The target is a peptidase S9 prolyl oligopeptidase catalytic domain-containing protein from Microbacterium sp. 18062, possibly just one domain of it. The binder is a 125-residue nanobody. Every binding verdict here comes from evaluating interfaces in predicted structures, so neither structures nor outcomes are measured.

Target sequence: MHERLSQNIADGIVAAPLFLGQGIDDEVIPITMQRALDAKLCASGRTVETHEYPGRSHMGVIAQDSPLIDDLFAWADAVAAGAAPGNCGS

Starting nanobody: EVQLVESGGGLVQPGGSLRLSCAASGVTYSDYARGWFRQAPGKGREFVATHATIYGSGRTNYADSVKGRFTISRDNAGNSVYLQMNSLRAEDTAVYYCLFVALSGFMVAPSDLYWGQGTQVTVSS

This is the structural model for those sequences.
């Protein structure tokens, strides 16, 4: 292995990075359930980029005026470039 | 599996127009976030446009450099997204890539990302 980042990648065990976007006012998936999932994923060592969107319902979080679409596309571009974006413990 | 095929690129003079198409196959739902990125020679990939659709109603966003000149649209029946590019400039020269993101849940993995292979647009006099 050449470097710490290369060592993590070369082991082939590192789980794929994840993007999670959640409206705080989601009426289908309560924010408390989402936060518990985020905590479990982070504690397990997953690379997770999480975003919470105040004032957004379940469907409102993917509306055009929601920041989620921009955040998602930025995340997708980073992943395509070989990055593993994450904000666990941020 | 979902596969994307871009088309419509080519050589055009400044001030001209092109229409890019991105046809998706293997799609099982119509609710996807879709968009275009581009990469000029020797530069990083940059965002161009998005089209997000909820229950058949679509909304769009554009990079500042293309606002007023480019229009993104879609055809759910054909699982295609389009980029109409008008008033083309030399700086629009790039490989254009479409991106399709499956929105089957609130969690997105790299396996939910579908990138096209790219189509070359060259704007030159």
């Amino acid at each position: 292995m050449h470097e710490r980042l290369s060592q993590n990648i070369a082991d082939g065990i590192v789980a794929a990075p994840l993007f999670l976007g959640q409206g705080i006012d989601d009426e289908v998936i309560p924010i408390t359930m989402q936060r518990a999932l985020d905590a479990k994923l982070c504690a397990s060592g997953r690379t997770v980029e999480t975003h919470e969107y105040p004032g957004r319902s379940h469907m409102g979080v993917i509306a055009q005026d929601s920041p989620l679409i921009d955040d998602l596309f930025a995340w997708a571009d980073a992943v395509a470039a070989g990055a593993a974006p994450g904000n666990c413990g941020s | 599996e979902v596969q994307l095929v871009e088309s419509g690129g080519g050589l055009v003079q400044p001030g001209g127009s092109l229409r890019l198409s991105c046809a998706a196959s293997g799609v099982t739902y119509s609710d996807y976030a879709r968009g275009w990125f581009r990469q000029a020679p020797g530069k990083g990939r940059e965002f161009v446009a998005t089209h997000a659709t909820i229950y058949g109603s679509g909304r769009t966003n554009y990079a500042d450099s293309v606002k007023g000149r480019f229009t993104i649209s879609r055809d759910n029946a054909g699982n295609s997204v389009y980029l109409q590019m008008n008033s083309l400039r030399a700086e629009d020269t790039a490989v254009y890539y479409c991106l399709f993101v499956a929105l089957s849940g609130f969690m997105v993995a790299p396996s939910d990302l579908y990138w096209g292979q790219g189509t070359q647009v060259t704007v030159s006099s």

Numbering runs sequentially along each chain, and every swap is in the binder. The starting design lies against the target helix bearing I69, F73, W75 and A76. Binder A33, F37, F47, T50 and L99 surround target F73, while framework R45 forms a salt bridge with target D77. CDR2 reaches target M59 through Q64. In CDR3, V108 pairs its backbone with target strand residue F19, and P110 and L113 rest on target W75. This design is the current lead until another outranks it.

Problem: Before I put S57R on the order sheet, tell me: is it predicted to hurt binding?

Solution: No, it is predicted to help. In CDR2, S57 has no consistent contact, whereas R57 lies against target M59. Arginine's long hydrocarbon stem probably reaches a surface that serine cannot. This design becomes the current lead.

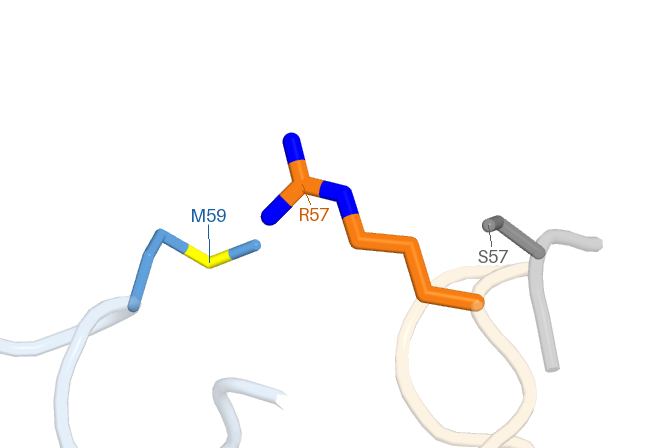
S57R beside target M59, with the old side chain gray, the new one orange and the target blue. These views use one predicted model apiece and draw its polar contacts as dashes; the text counts only contacts that most of the models share.

Problem: Describe how G35S/L99R/L103R is expected to bind compared with the current lead.

Solution: Far more weakly, with no reliable pose predicted. In the lead, CDR3's L99 packs against target F73, while G35 (CDR1) and L103 (CDR3) graze target F73 and L72 respectively. Burying charge in this greasy patch may be costly, though no swap is isolated.

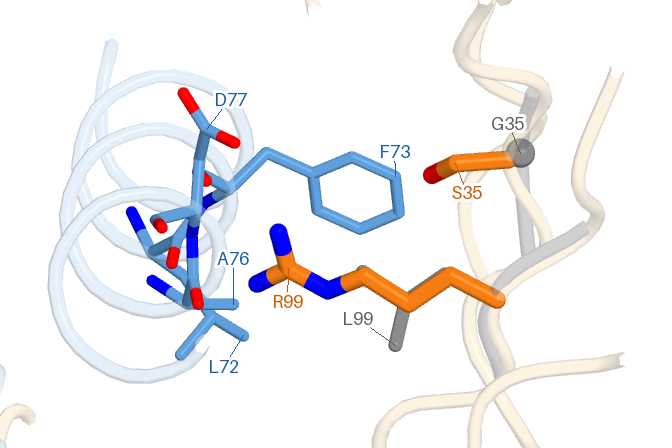
L99R and G35S overlaid on the earlier pose, near target L72, F73, A76 and D77.

Problem: Assess whether P110A/L113F damages predicted binding.

Solution: It does, severely. CDR3's P110 covers target A16, P17, W75 and V79; alanine keeps only W75, adding a backbone hydrogen bond to target F19. F113 extends leucine's contacts to target A80, but the pose shifts and binder F106 loses its backbone bond to target G21. The reshaped loop apparently fits less well.

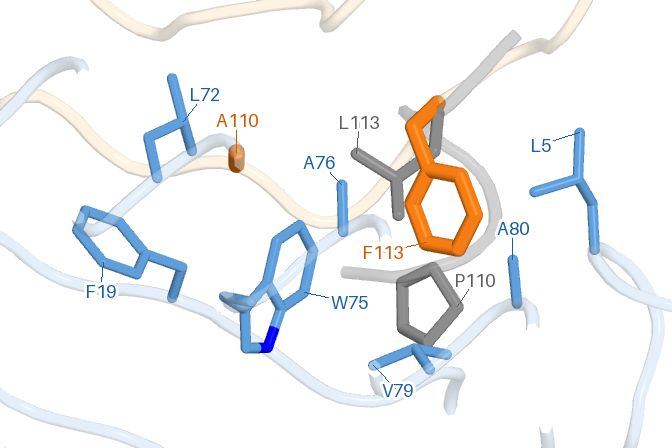
P110A/L113F near target F19, W75, V79 and A80, with the old binder overlaid on the new pose.

Problem: How should R34M/G58D/A109S rank against the current lead in predicted binding?

Solution: Above it. Position 34 (CDR1) still only brushes target F73, and 109 (CDR3) still skims target P17, L18 and W75. D58 (CDR2) now grazes target Q64, and binder V101 gains packing on target F73. These small changes do not clearly explain the gain. All three swaps carry forward.

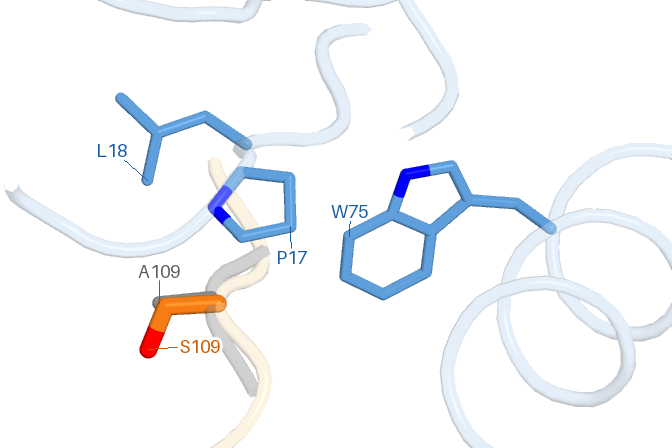
A109S beside target P17, L18 and W75.

Problem: Before I order T50F/R59V/V101Y, is it expected to hurt binding?

Solution: Yes, predicted binding suffers greatly, and no dependable pose emerges. In the lead, T50 (CDR2) and V101 (CDR3) flank target F73, and R59 (CDR2) hydrogen-bonds to the backbone of target I62. Valine cannot make that side-chain bond, and two added rings might together crowd the helix.

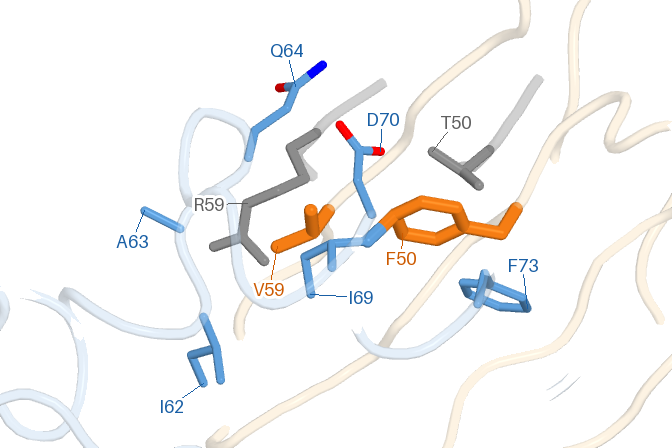
R59V and T50F near target I62, Q64, I69 and F73.

Problem: Describe the predicted binding of G35V/M107F relative to the current lead.

Solution: It is much weaker, without a credible pose. Valine adds a branched side chain where G35 skims target F73, and a rigid ring replaces the flexible M107, which lies on target L18 and L20. Either could disturb the fit.

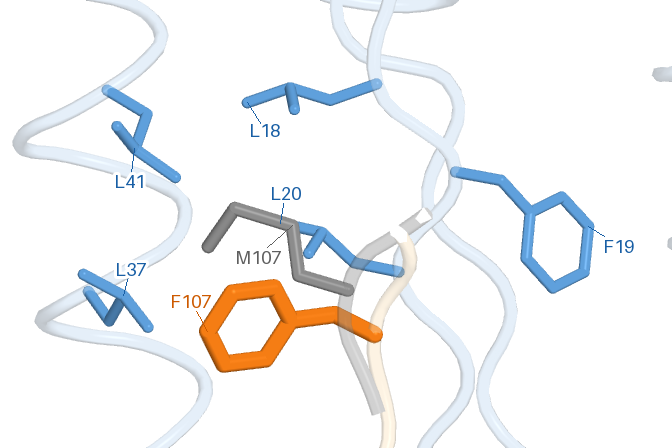
M107F near target L18, L20, L37 and L41.

Problem: Assess whether V108M/P110L/L113E damages modelled binding.

Solution: It does, badly, and the model finds no convincing placement. The three original CDR3 residues cover the hydrophobic patch running from target P17 and F19 to W75 and V79. Two longer side chains and a carboxylate plausibly spoil that close, nonpolar fit.

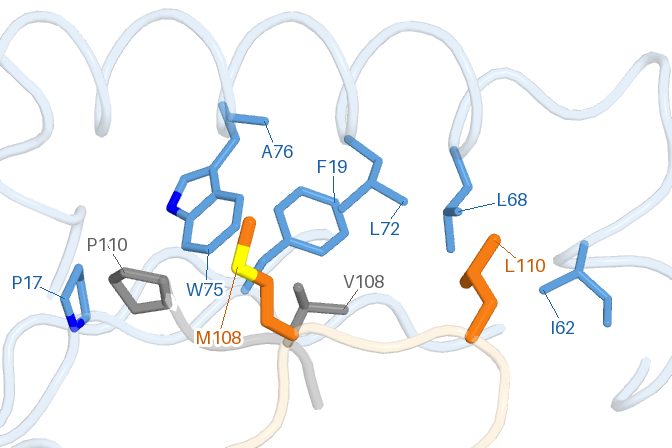
V108M and P110L near target P17, F19, L72 and W75.

Problem: Where should R59Y/F106W/S109N rank against the current lead in predicted binding?

Solution: About level. Y59 gives up arginine's bond to the target I62 backbone but hydrogen-bonds to target D70 and packs on target I69, which binder T50 releases. W106 trades target L37 for I62 and L68 and bonds to the target G21 backbone. N109 remains peripheral. Gains and losses seem to cancel, and the lead stays.

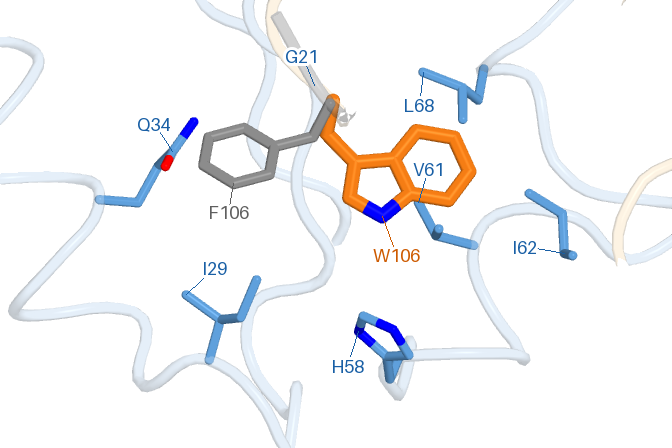
F106W near target G21, I62 and L68.

Problem: Before A33I/G35N goes on the order sheet, is it predicted to hurt binding?

Solution: Yes, heavily; no trustworthy pose remains. Both swaps enlarge small CDR1 residues facing target F73, which A33 packs against and G35 grazes. There may be little spare room beside that ring.

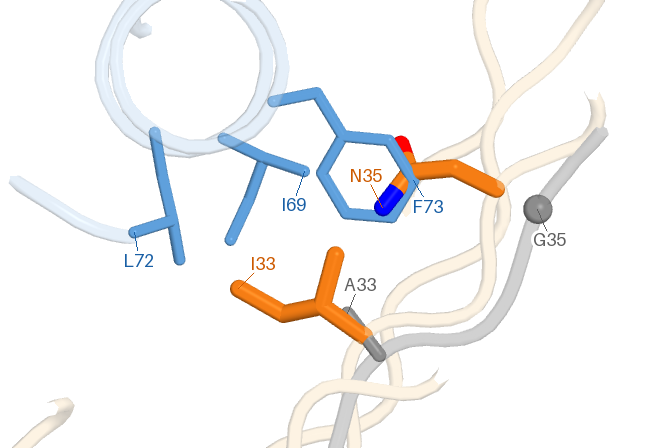
A33I/G35N overlaid on the earlier pose, near target I69, L72 and F73.

Problem: Describe how Y55L/L113F is expected to bind compared with the current lead.

Solution: Far more weakly, with its placement unresolved. Leucine replaces the CDR2 ring lying on target M59 and I62, and phenylalanine adds bulk against target W75 and A76. L113F now appears in two large losses, making it a suspect, though never tested alone.

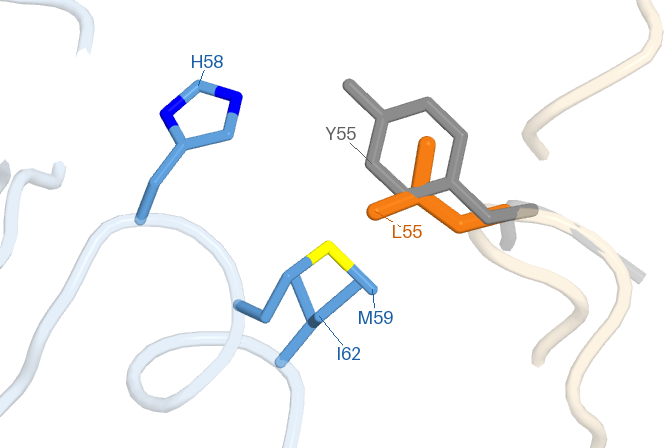
Y55L overlaid on the earlier pose, near target H58, M59 and I62.

Problem: Assess whether L113H damages predicted binding.

Solution: It does, sharply, leaving no reliable pose. This lone swap shows that position 113 matters. Leucine's branched, nonpolar side chain probably fits target W75 and A76 in a way a flat, polar imidazole cannot.

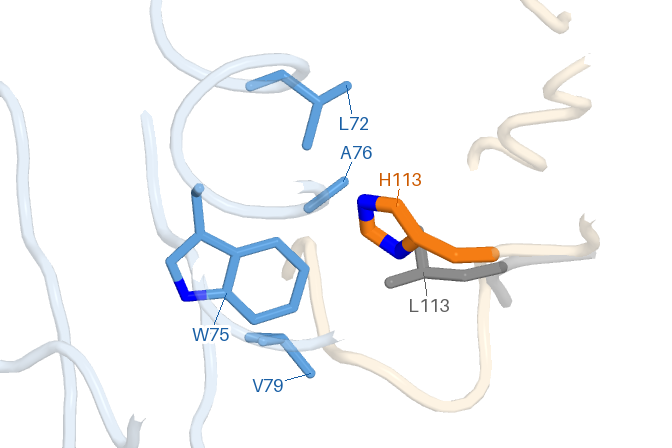
L113H overlaid on the earlier pose, near target W75, A76 and V79.

Problem: How should G35N/L103I rank against the current lead in predicted binding?

Solution: Far below it, with no settled pose. L103 only brushes target I69 and L72, and isoleucine is chemically similar. Suspicion therefore leans toward replacing G35 beside target F73, although that swap is not isolated.

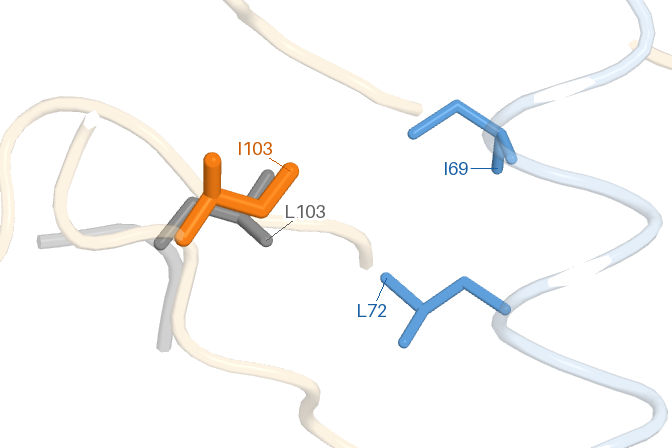
L103I overlaid on the earlier pose, near target I69 and L72.

Problem: Before I order A33P/Y55K/F106Y, is it expected to hurt binding?

Solution: Yes, predicted binding falls steeply. K55 keeps target M59 but loses I62. P33 adds target I69, and Y106 moves from target L37 to G21, H58 and V61. Binder R59 takes over from T60 in hydrogen-bonding to target Q64. These exchanges do not readily explain so large a drop.

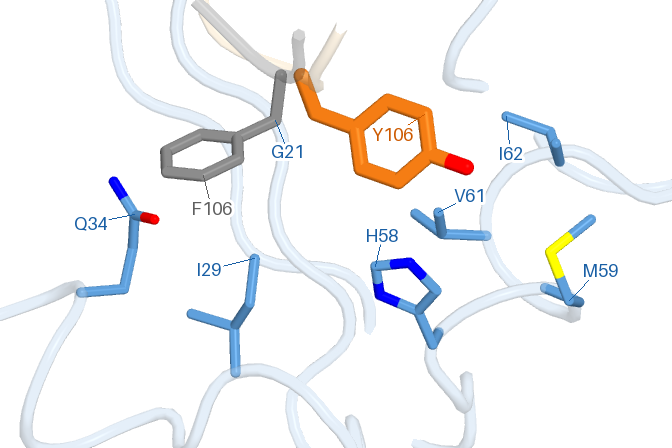
F106Y near target G21, H58 and V61.

Problem: Describe the predicted binding of T53Y/M107Y relative to the current lead.

Solution: It is tighter. Position 53 in CDR2 has no consistent contact before or after. Y107 keeps methionine's packing on target L18 and L20, adds target L41 and V48, and hydrogen-bonds to target Q34 and D38. A ring with a polar tip seems suited to this greasy pocket and its polar rim, although the swaps are not separated. Both enter the current lead.

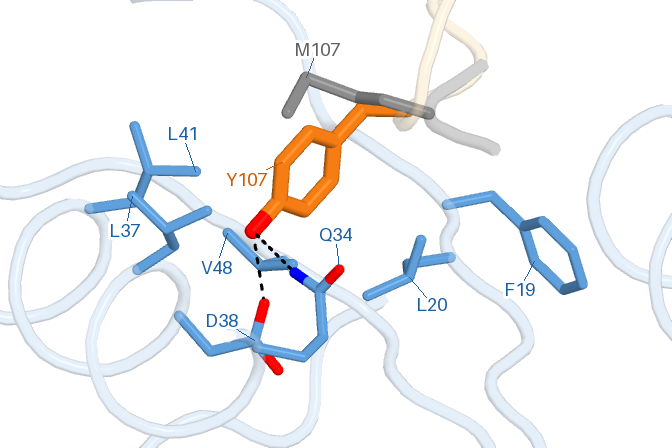
M107Y among target L20, Q34, D38, L41 and V48.

Problem: Assess whether R57W/V108A damages modelled binding.

Solution: It does, greatly. W57 only grazes target M59, where arginine packs. A108 retains the backbone bond to target F19 but loses packing on target F19 and L72. Binder F106 moves toward target V61 and I62, and Y107 loses target D38 and L41. Backbone pairing alone seems insufficient to seat the loop.

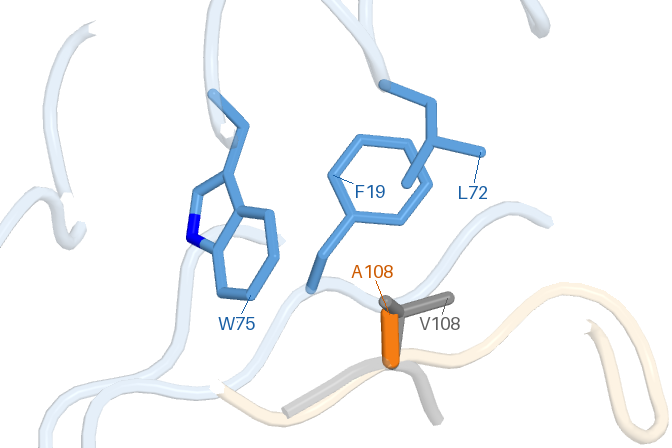
V108A beside target F19, L72 and W75.

Problem: Where should A33F/L113Y rank against the current lead in predicted binding?

Solution: Far below it. The binder adopts a different pose: position 33 moves from target F73 to W75, and 113 leaves target W75 and A76 for A16, P17 and L18. The original arrangement probably cannot accommodate one or both rings.

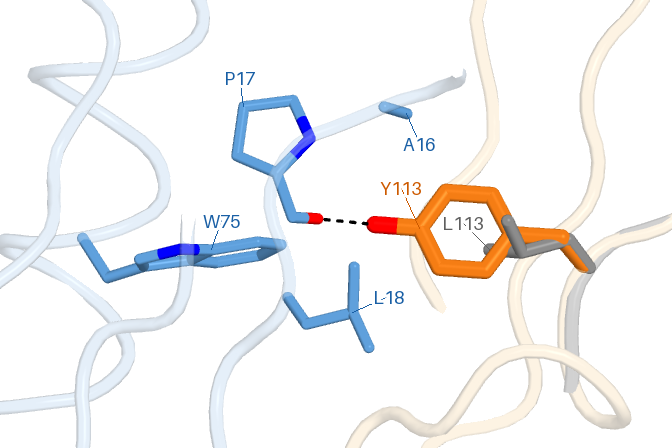
L113Y near target A16, P17, L18 and W75, with the old binder overlaid on the new pose.

Problem: Before I put G35D/L99F/F106G on the order sheet, is it predicted to hurt binding?

Solution: Yes, severely. D35 sits near target D77, where like charges should repel. F99 leaves target F73 for A76 and A80, and G106 loses target I29 while bonding to the target G21 backbone. In the shifted pose, binder F37 and F47 release target F73 and the R45 salt bridge breaks.

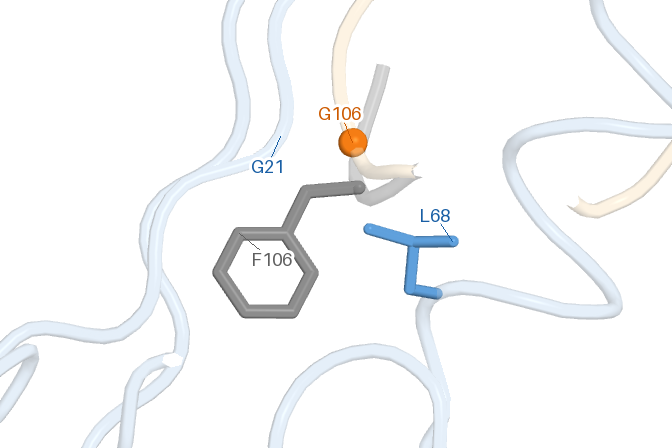
F106G near target G21 and L68, with the old binder overlaid on the new pose.

Problem: Describe how T50R/F106M/Y107F is expected to bind compared with the current lead.

Solution: More weakly. R50 keeps threonine's packing and adds a salt bridge to target D70, while M106 trades target I29 for L37. F107, lacking the hydroxyl, loses the bonds to target Q34 and D38 and the packing on target L41 and V48. Binder V108 and P110 also shed contacts. This fits a role for the tyrosine hydroxyl without proving it.

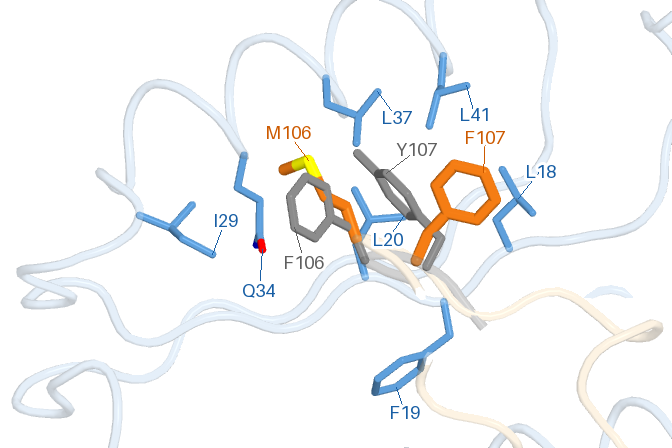
Y107F and F106M near target L18, L20, Q34, L37 and L41.

Problem: Assess whether M34I/T50Y/F106D damages predicted binding.

Solution: It doesn't; the prediction is about level, and the lead stays. I34 still grazes target F73, and Y50 covers target I69 and F73 as threonine does, though binder V101 loses target F73. D106 exchanges packing on target I29 for a hydrogen bond to target Q34. Apparently position 50 can hold a ring and 106 can do without one.

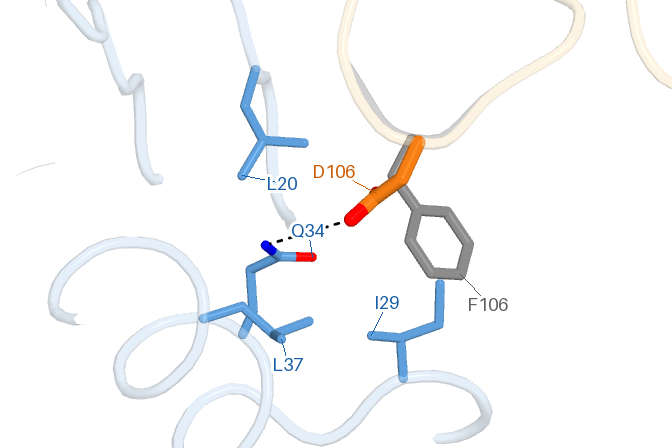
F106D near target I29, Q34 and L37.

The best design overall carries R34M/T53Y/S57R/G58D/M107Y/A109S. It is predicted to bind far better than the start, with a confidently modelled interface.

Final nanobody: EVQLVESGGGLVQPGGSLRLSCAASGVTYSDYAMGWFRQAPGKGREFVATHAYIYGRDRTNYADSVKGRFTISRDNAGNSVYLQMNSLRAEDTAVYYCLFVALSGFYVSPSDLYWGQGTQVTVSS

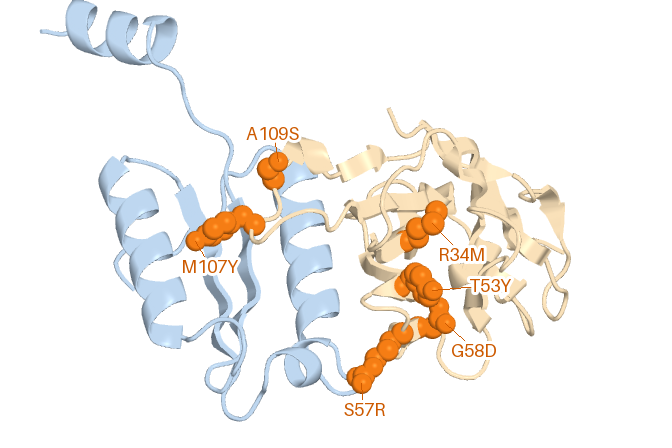
The final complex, with the target pale blue, the binder pale orange and side chains that differ from the start as orange spheres.

The predictions favor a close hydrophobic fit around target F73 and W75. Keep binder A33 and G35 small, L99 aliphatic, and F37 and F47 aromatic, with R45 opposite target D77. In CDR3, retain V108 for backbone pairing and packing, P110 for its compact ring, and leucine at 113. Tyrosine at 107 appears to serve both the target's leucine-lined pocket and its Q34 and D38 rim. In CDR2, arginine at 57 is favored against target M59, alongside Y55.

Binder positions 34, 50, 59, 106 and 109 accept some variation in the combinations tried. The predictions discourage rings or charge at 113, larger residues at 33 and 35, and replacing L99, V108 or P110. Most of these cautions rest on combined swaps; only the cost of L113H is isolated.